Mutating a minibinder against a Piscirickettsia phage protein

The target is a phage structural protein from Piscirickettsia, or possibly one domain of it: MAEFFTYSAEDVIVVVGGISVSGFADGSAIKIKRNTPTFKNKVGMKGDVTRVKSSDRTGLLTLTLKQSSNINQAFSALALADEASGDGVFPILVKSPNNFTIAAAEHAYIQEWPEIDFAEDESNIEWQIAIADLTLNISA

The starting binder had this sequence: DSFFFRLKRLRKERGFAPLSEDNPNAIEDLEEVLRLYRSAPDVDSPEVQLAIRLLERVLEKFRRRQ

Folding the sequences together gives this model.
């Protein structure tokens, strides 16, 4: 079971590819998870249970932005560059306002183009950022 | 319309082909995308300028491969 950590814009500072992210949707617009649980049970032949730490450092950063955010333009360019020539790999940093590092990675990329609701109403844009080397400093 | 909708509409008009070496129109498609970025109301912002510079580097790579 993957742990899923959720923040709103006033809780954290998010930097993607050197760009300070702004224009977040209201509420829980920032979500971070590891793709694999940190520990898994290993059941021995006599039924004893131990915890085995996973070596999988991949994760997902989900950022929900208002359509009006100019960050959508920057993320679109990263996705296009990655699509064209693989030049859309970037670092990420998520910090508390008191400068405590919550999450960091050197190798992340936009996983897919966001889906657009084509209804007449304005909708938020949800970006999914795949992370290869997530360091997550959250105590549960 | 948001910038994201305008970009997606532009790509739909040009057939949704990815910007890859197998796309015979990749340079023309990327030039159209750059025109969209350069016409943005907030073109002077650091975020849009960074996007333009990134896409210009990609365009240069494609032109050298042609």

All structures and outcomes here were computed, and no affinity was measured.

The first mutant carried L54→I, in the binder's third helix, where leucine lay against target A77, L78 and A81. The mutation was predicted to have a neutral influence on binding. Isoleucine kept only the L78 contact, and hydrogen bonds from binder S2 and D42 disappeared, so the contacts do not explain the tie. The starting sequence remained the working design.

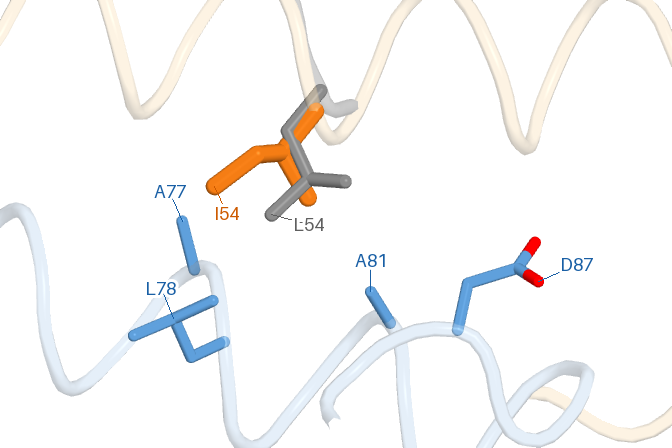
L54→I beside target A77, L78 and A81, with the old side chain in gray, the new one in orange and target residues in blue. Only one of the repeated predictions is pictured each time, with dashes for its possible hydrogen bonds; the discussion ignores those that don't recur across predictions.

V58→A shortened a side chain one turn along that helix, where valine rested on target A81. Its predicted effect on binding was unfavorable, and it was dropped. Alanine only grazed target A84 and S85, and was probably too short to fill the space over A81.

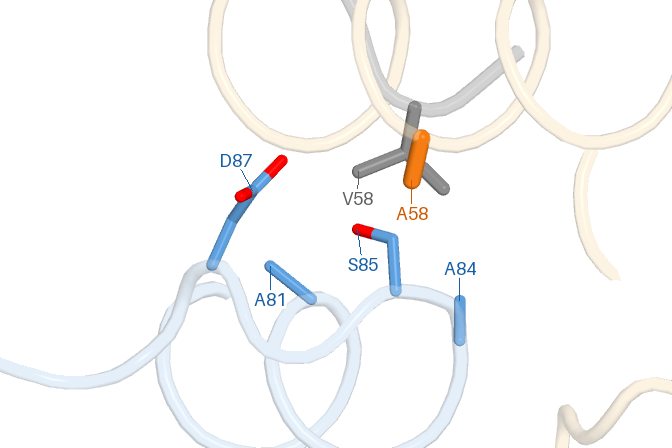
V58→A near target A81, A84 and S85.

Next came L19→Y + F62→I. Binder L19, in the loop after the first helix, touched target L80 and A84 and hydrogen-bonded through its backbone to E83 and A84. Binder F62, in the third helix, also touched A84. With both mutations, the complex was predicted to be less stable, so neither was kept. Tyrosine lay against target D82, E83, S85 and G86, keeping a backbone bond to E83, while isoleucine hardly reached A84. Uncovering A84 may have been the cost, though either mutation could be responsible.

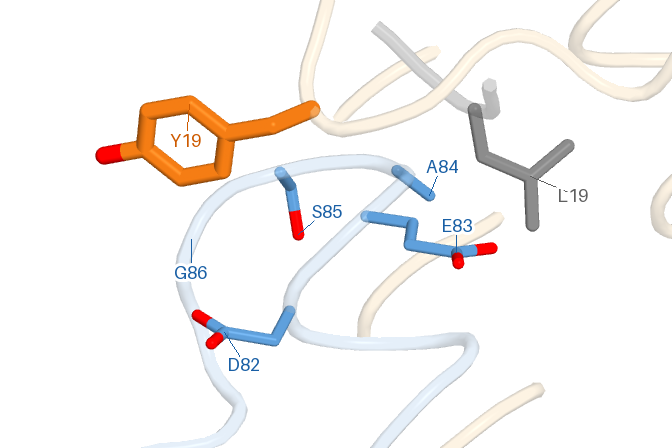
L19→Y along target D82 to G86, with the old binder laid onto the new pose.

F5→R replaced a ring in the binder's first helix that leaned on target Q67 and I116. This mutation was predicted to favor binding, and the mutant became the working design. Arginine kept both contacts, added target F118, hydrogen-bonded to the backbone of D117, F118 and E120, and formed a salt bridge with D121. Its long stem could apparently do the ring's packing while its charged tip, rich in hydrogen-bond donors, reached an acidic loop.

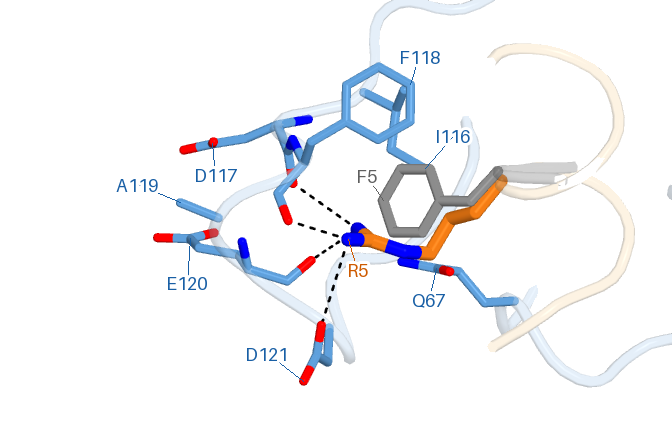
F5→R with target Q67 and the stretch from I116 to D121.

L19→E returned to the binder leucine that covered target L80 and A84. The computed verdict on binding was strongly unfavorable, and the mutant was discarded. No reliable bound arrangement emerged, so there were no new contacts to read. A carboxylate would plausibly be ill suited to a nonpolar patch beside the target's acidic E83.

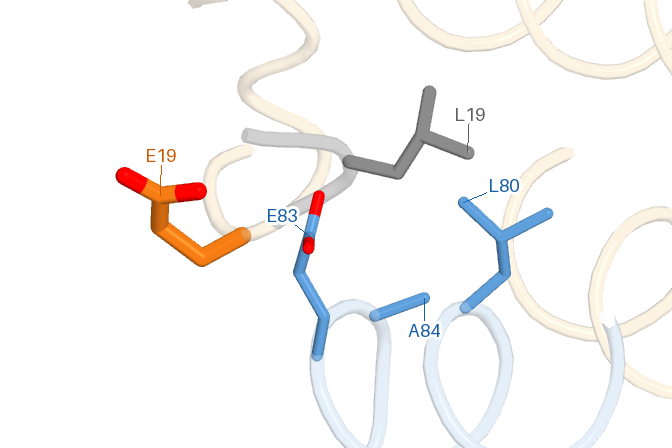
L19→E near target L80, E83 and A84, with the mutant laid onto the earlier design's pose.

S20→V altered the next residue in the binder loop, a serine that only brushed target E83 and A84. With valine there, the complex was expected to be much less stable, and serine stayed. The mutant could not be placed on the target with confidence. Serine's faint contacts do not explain so large a loss, but a branched, nonpolar side chain might have disturbed the loop that positions binder L19.

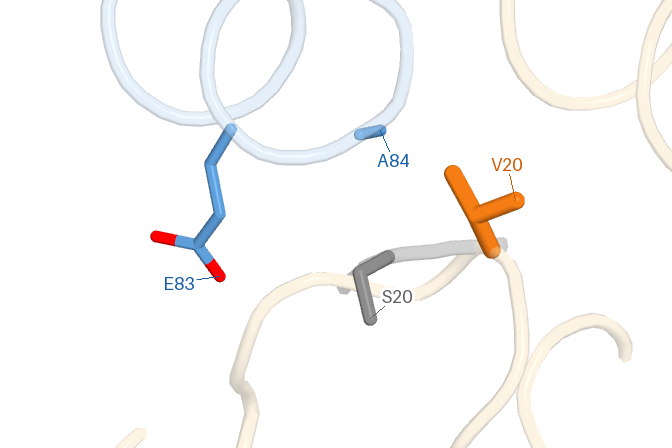
S20→V near target E83 and A84, with the mutant laid onto the earlier design's pose.

R5→I + P18→G changed the binder arginine bonded to the target's acidic loop and a loop proline that touched target E83. Together they were predicted to disfavor binding and were set aside. Isoleucine touched only target F118, and glycine scarcely met E83. Losing arginine's polar bonds was a likely cause, although glycine may also have loosened the binder loop.

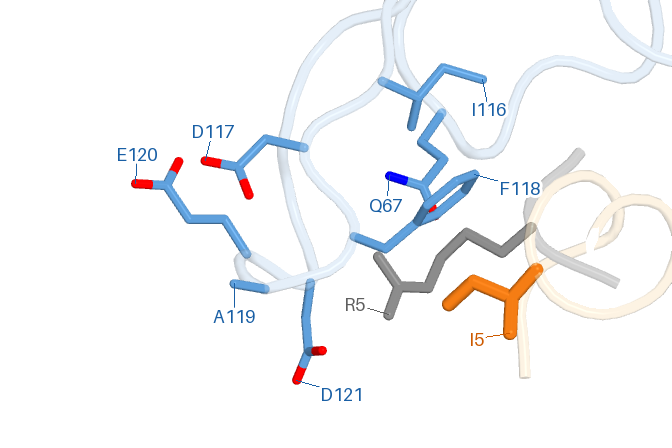
R5→I with target Q67 and residues I116 to D121.

In L7→N + D42→Y, the binder's first-helix leucine had contacted target L80 and W113, and its loop aspartate had hydrogen-bonded to target N70 and Q73. The pair was judged highly unfavorable for predicted binding and was rejected. No trustworthy pose was found. Asparagine put a polar group at a greasy site, and tyrosine replaced a compact hydrogen-bond acceptor with a bulky ring, so either could have done the damage.

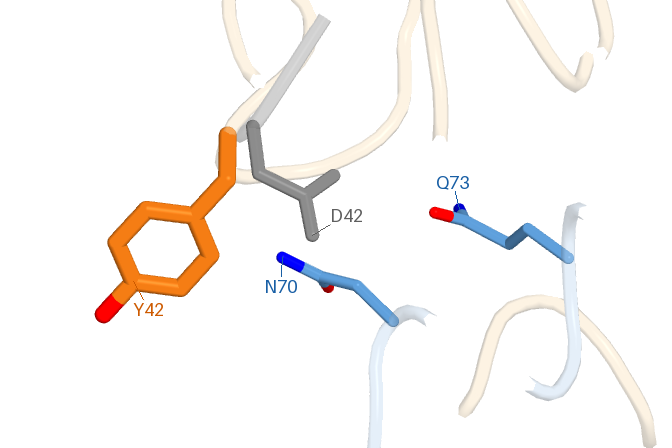
D42→Y beside target N70 and Q73.

R11→I + A51→L involved two binder helices. R11, in the first, lay against target L80 and W113 and formed a salt bridge with E83. A51, in the third, sat just within reach of target Q73, A74 and A77. The doubly mutated complex was predicted to be far less stable, leaving the working design unchanged. Its binding mode was too uncertain to interpret. Isoleucine could not make the salt bridge, and leucine may have crowded the target helix, but the two effects were not separated.

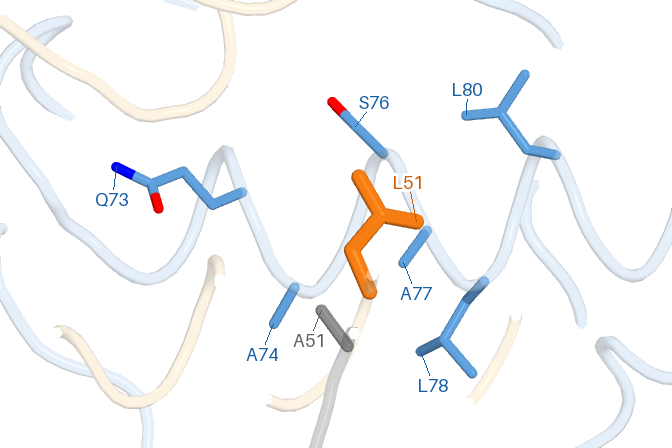
A51→L near target Q73, A74 and A77, with the mutant laid onto the earlier design's pose.

E21→P + L50→F combined a binder loop position that skimmed target A84 with a third-helix leucine that touched target I19. The pair was predicted to favor binding, and both entered the working design. Proline still made little contact, whereas phenylalanine spanned target I19, A74 and L78. The larger ring probably filled a hydrophobic hollow more completely, though proline could have contributed by stiffening the loop.

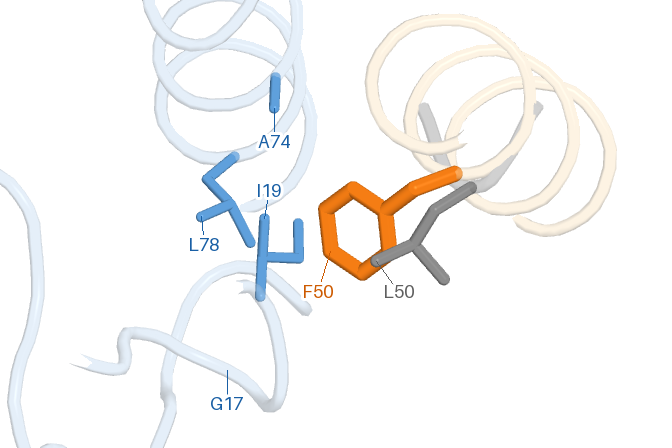
L50→F among target I19, A74 and L78.

R11→N changed, on its own, the binder arginine that paired with target E83 and touched L80 and W113. The prediction for binding was unfavorable, so arginine was retained. Asparagine had no consistent target contact, and binder F4 and R5 lost some packing too. As with the earlier isoleucine, the replacement seemed to lack both the reach and the charge this site suited.

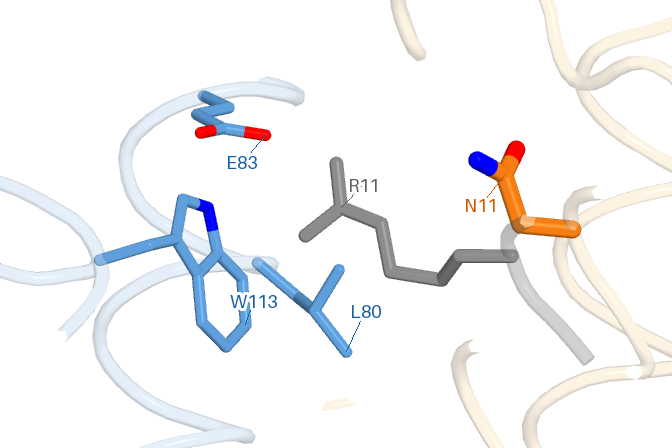
R11→N near target L80, E83 and W113.

F4→Y added a hydroxyl to a ring in the binder's first helix, seated among target W113, P114, I116, I125 and W127. With tyrosine, the complex was predicted to be more stable, and this mutant became the working design. The ring kept all those neighbors and gained a hydrogen bond to the backbone of target P114, while binder R9 now touched target F118. The hydroxyl likely satisfied a backbone group without sacrificing hydrophobic packing.

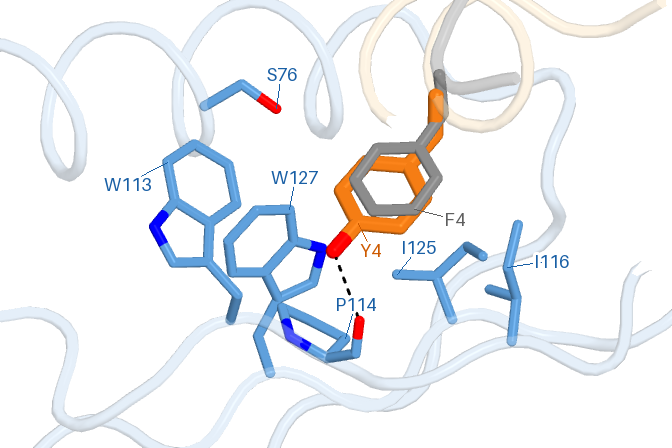
F4→Y among target W113, P114, I116, I125 and W127.

R5→N put a short polar residue in place of the binder arginine that touched target Q67, I116 and F118 and bonded to the loop backbone. It was predicted to disfavor binding and was not adopted. Asparagine came only marginally close to these residues. Together with the phenylalanine and isoleucine results, this suggested that the position needed length and hydrogen-bond donors in the same side chain.

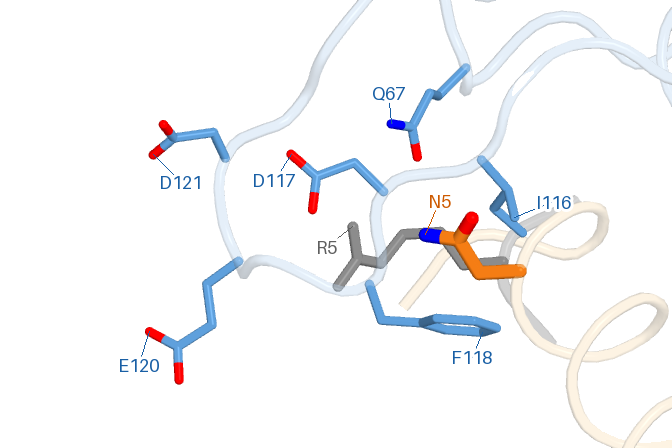
R5→N with target Q67, I116, D117 and F118.

Y4→M + E47→Y replaced the binder tyrosine bonded to target P114 and a third-helix glutamate that touched target N70. The computed effect on binding was unfavorable, and both were dropped. Methionine touched target N72, I116, I125 and W127 but lost W113 and P114, along with the hydrogen bond. The new tyrosine reached target I19, N70 and I71. A flexible chain may have filled the pocket less well than a ring, though Y4→M was never tested alone.

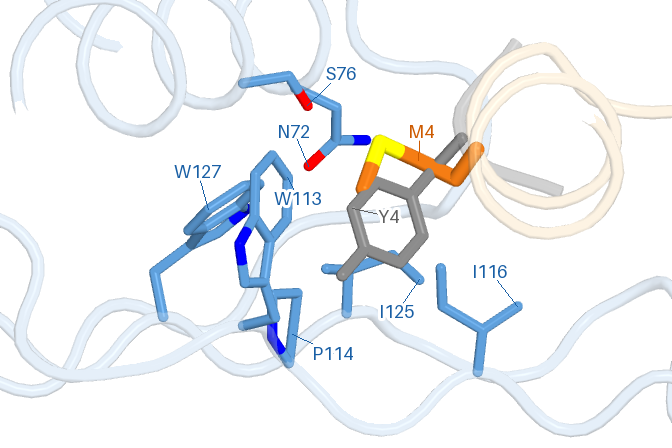
Y4→M with target N72, W113, P114, I116, I125 and W127.

N25→Y changed a binder loop residue with no persistent target contact. With this mutation, the complex was predicted to be much less stable, so asparagine stayed. Tyrosine made no lasting contact either, but the backbone hydrogen bond between binder L19 and target A84 vanished. The effect was presumably indirect, perhaps because asparagine had helped hold the loop's shape.

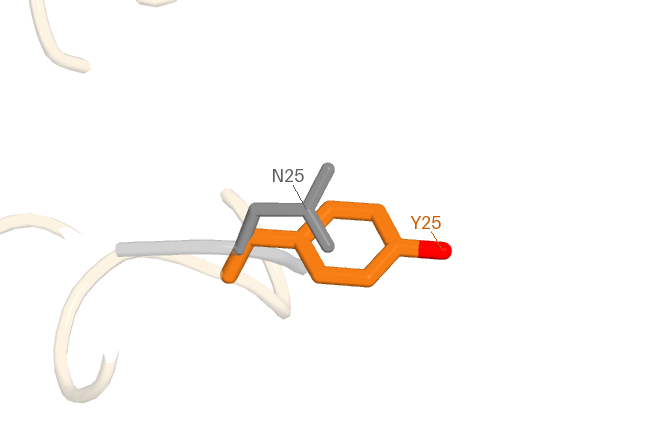
N25→Y, with no target residue close enough to be drawn.

In Y37→Q + K61→T, the binder's second-helix tyrosine had rested on target Q73 and hydrogen-bonded to the backbone of Q73 and A77. Its third-helix lysine had formed a salt bridge with target D87. The pair was predicted to disfavor binding strongly and was discarded. Glutamine barely reached Q73, threonine had no stable partner, and binder L19 lost its backbone bond to target E83. Both replacements were probably too short, but their shares of the loss could not be told apart.

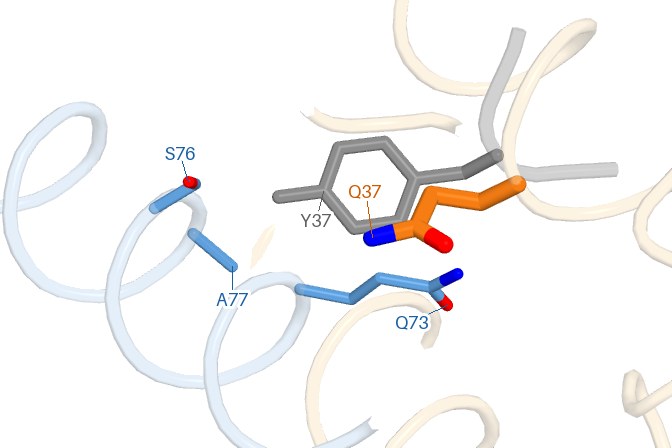
Y37→Q near target Q73, S76 and A77.

K8→M + A51→G changed a lysine in the binder's first helix, lying against target I116 and F118, and the alanine close to target Q73, A74 and A77. The predicted effect on binding was favorable, and both joined the working design. Methionine kept lysine's contacts and added target W113, plausibly because an uncharged chain suited this hydrophobic surface. Glycine only grazed A77, while binder Y37 regained its packing on that residue. Removing a methyl group may have eased a tight fit, consistent with the earlier leucine result, but neither mutation was isolated.

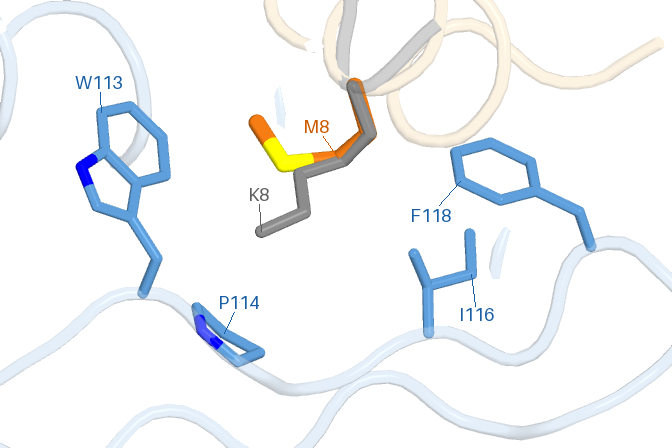
K8→M with target W113, I116 and F118.

V58→E revisited the binder valine resting on target A81. With glutamate, the complex was expected to be about as stable as before, and valine was kept. Glutamate touched target A81 and A84 and hydrogen-bonded to S85, but brought its negative charge near D87. Unlike alanine, it preserved the A81 packing, and repulsion may have offset its new bond.

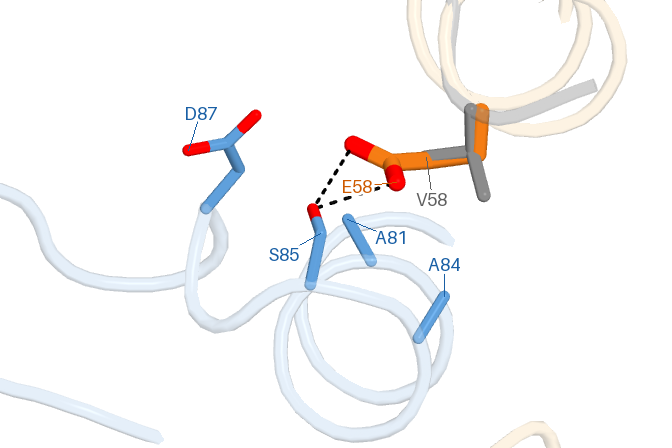
V58→E near target A81, A84, S85 and D87.

The best design overall carried F4→Y + F5→R + K8→M + E21→P + L50→F + A51→G. Its modelled interface was confident, and its predicted binding was far better than that of the starting binder.

Its sequence was: DSFYRRLMRLRKERGFAPLSPDNPNAIEDLEEVLRLYRSAPDVDSPEVQFGIRLLERVLEKFRRRQ

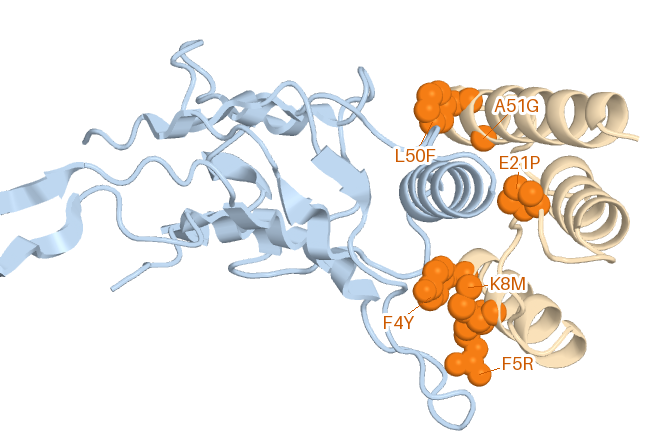
The final complex, with the target in pale blue, the binder in pale orange and side chains that differ from the start as orange spheres.

For this target, the predictions favored a first helix that paired hydrophobic packing with well-placed polar groups. Binder position 4 suited tyrosine, filling the pocket around target W113, I116, I125 and W127 while bonding to the P114 backbone. Positions 5 and 11 suited arginine, reaching the target's D117 to D121 loop and E83, respectively. Leucine at 7 and methionine at 8 covered target W113, although the evidence for them came from paired mutations.

Along the target helix, the favored design used nonpolar binder residues at 19, 50, 54, 58 and 62, with phenylalanine at 50 and a very small residue at 51. Position 54 tolerated isoleucine, and 58 tolerated glutamate but fared worse with alanine. Binder Y37, D42 and K61 supplied polar links to the target's Q73 and A77 backbone, N70 and D87, though none was tested alone.

The predictions argued against shortening the arginines at 5 and 11, placing an acid at 19, or putting valine at 20 or tyrosine at 25, where the binder loop appeared sensitive even with little or no direct target contact.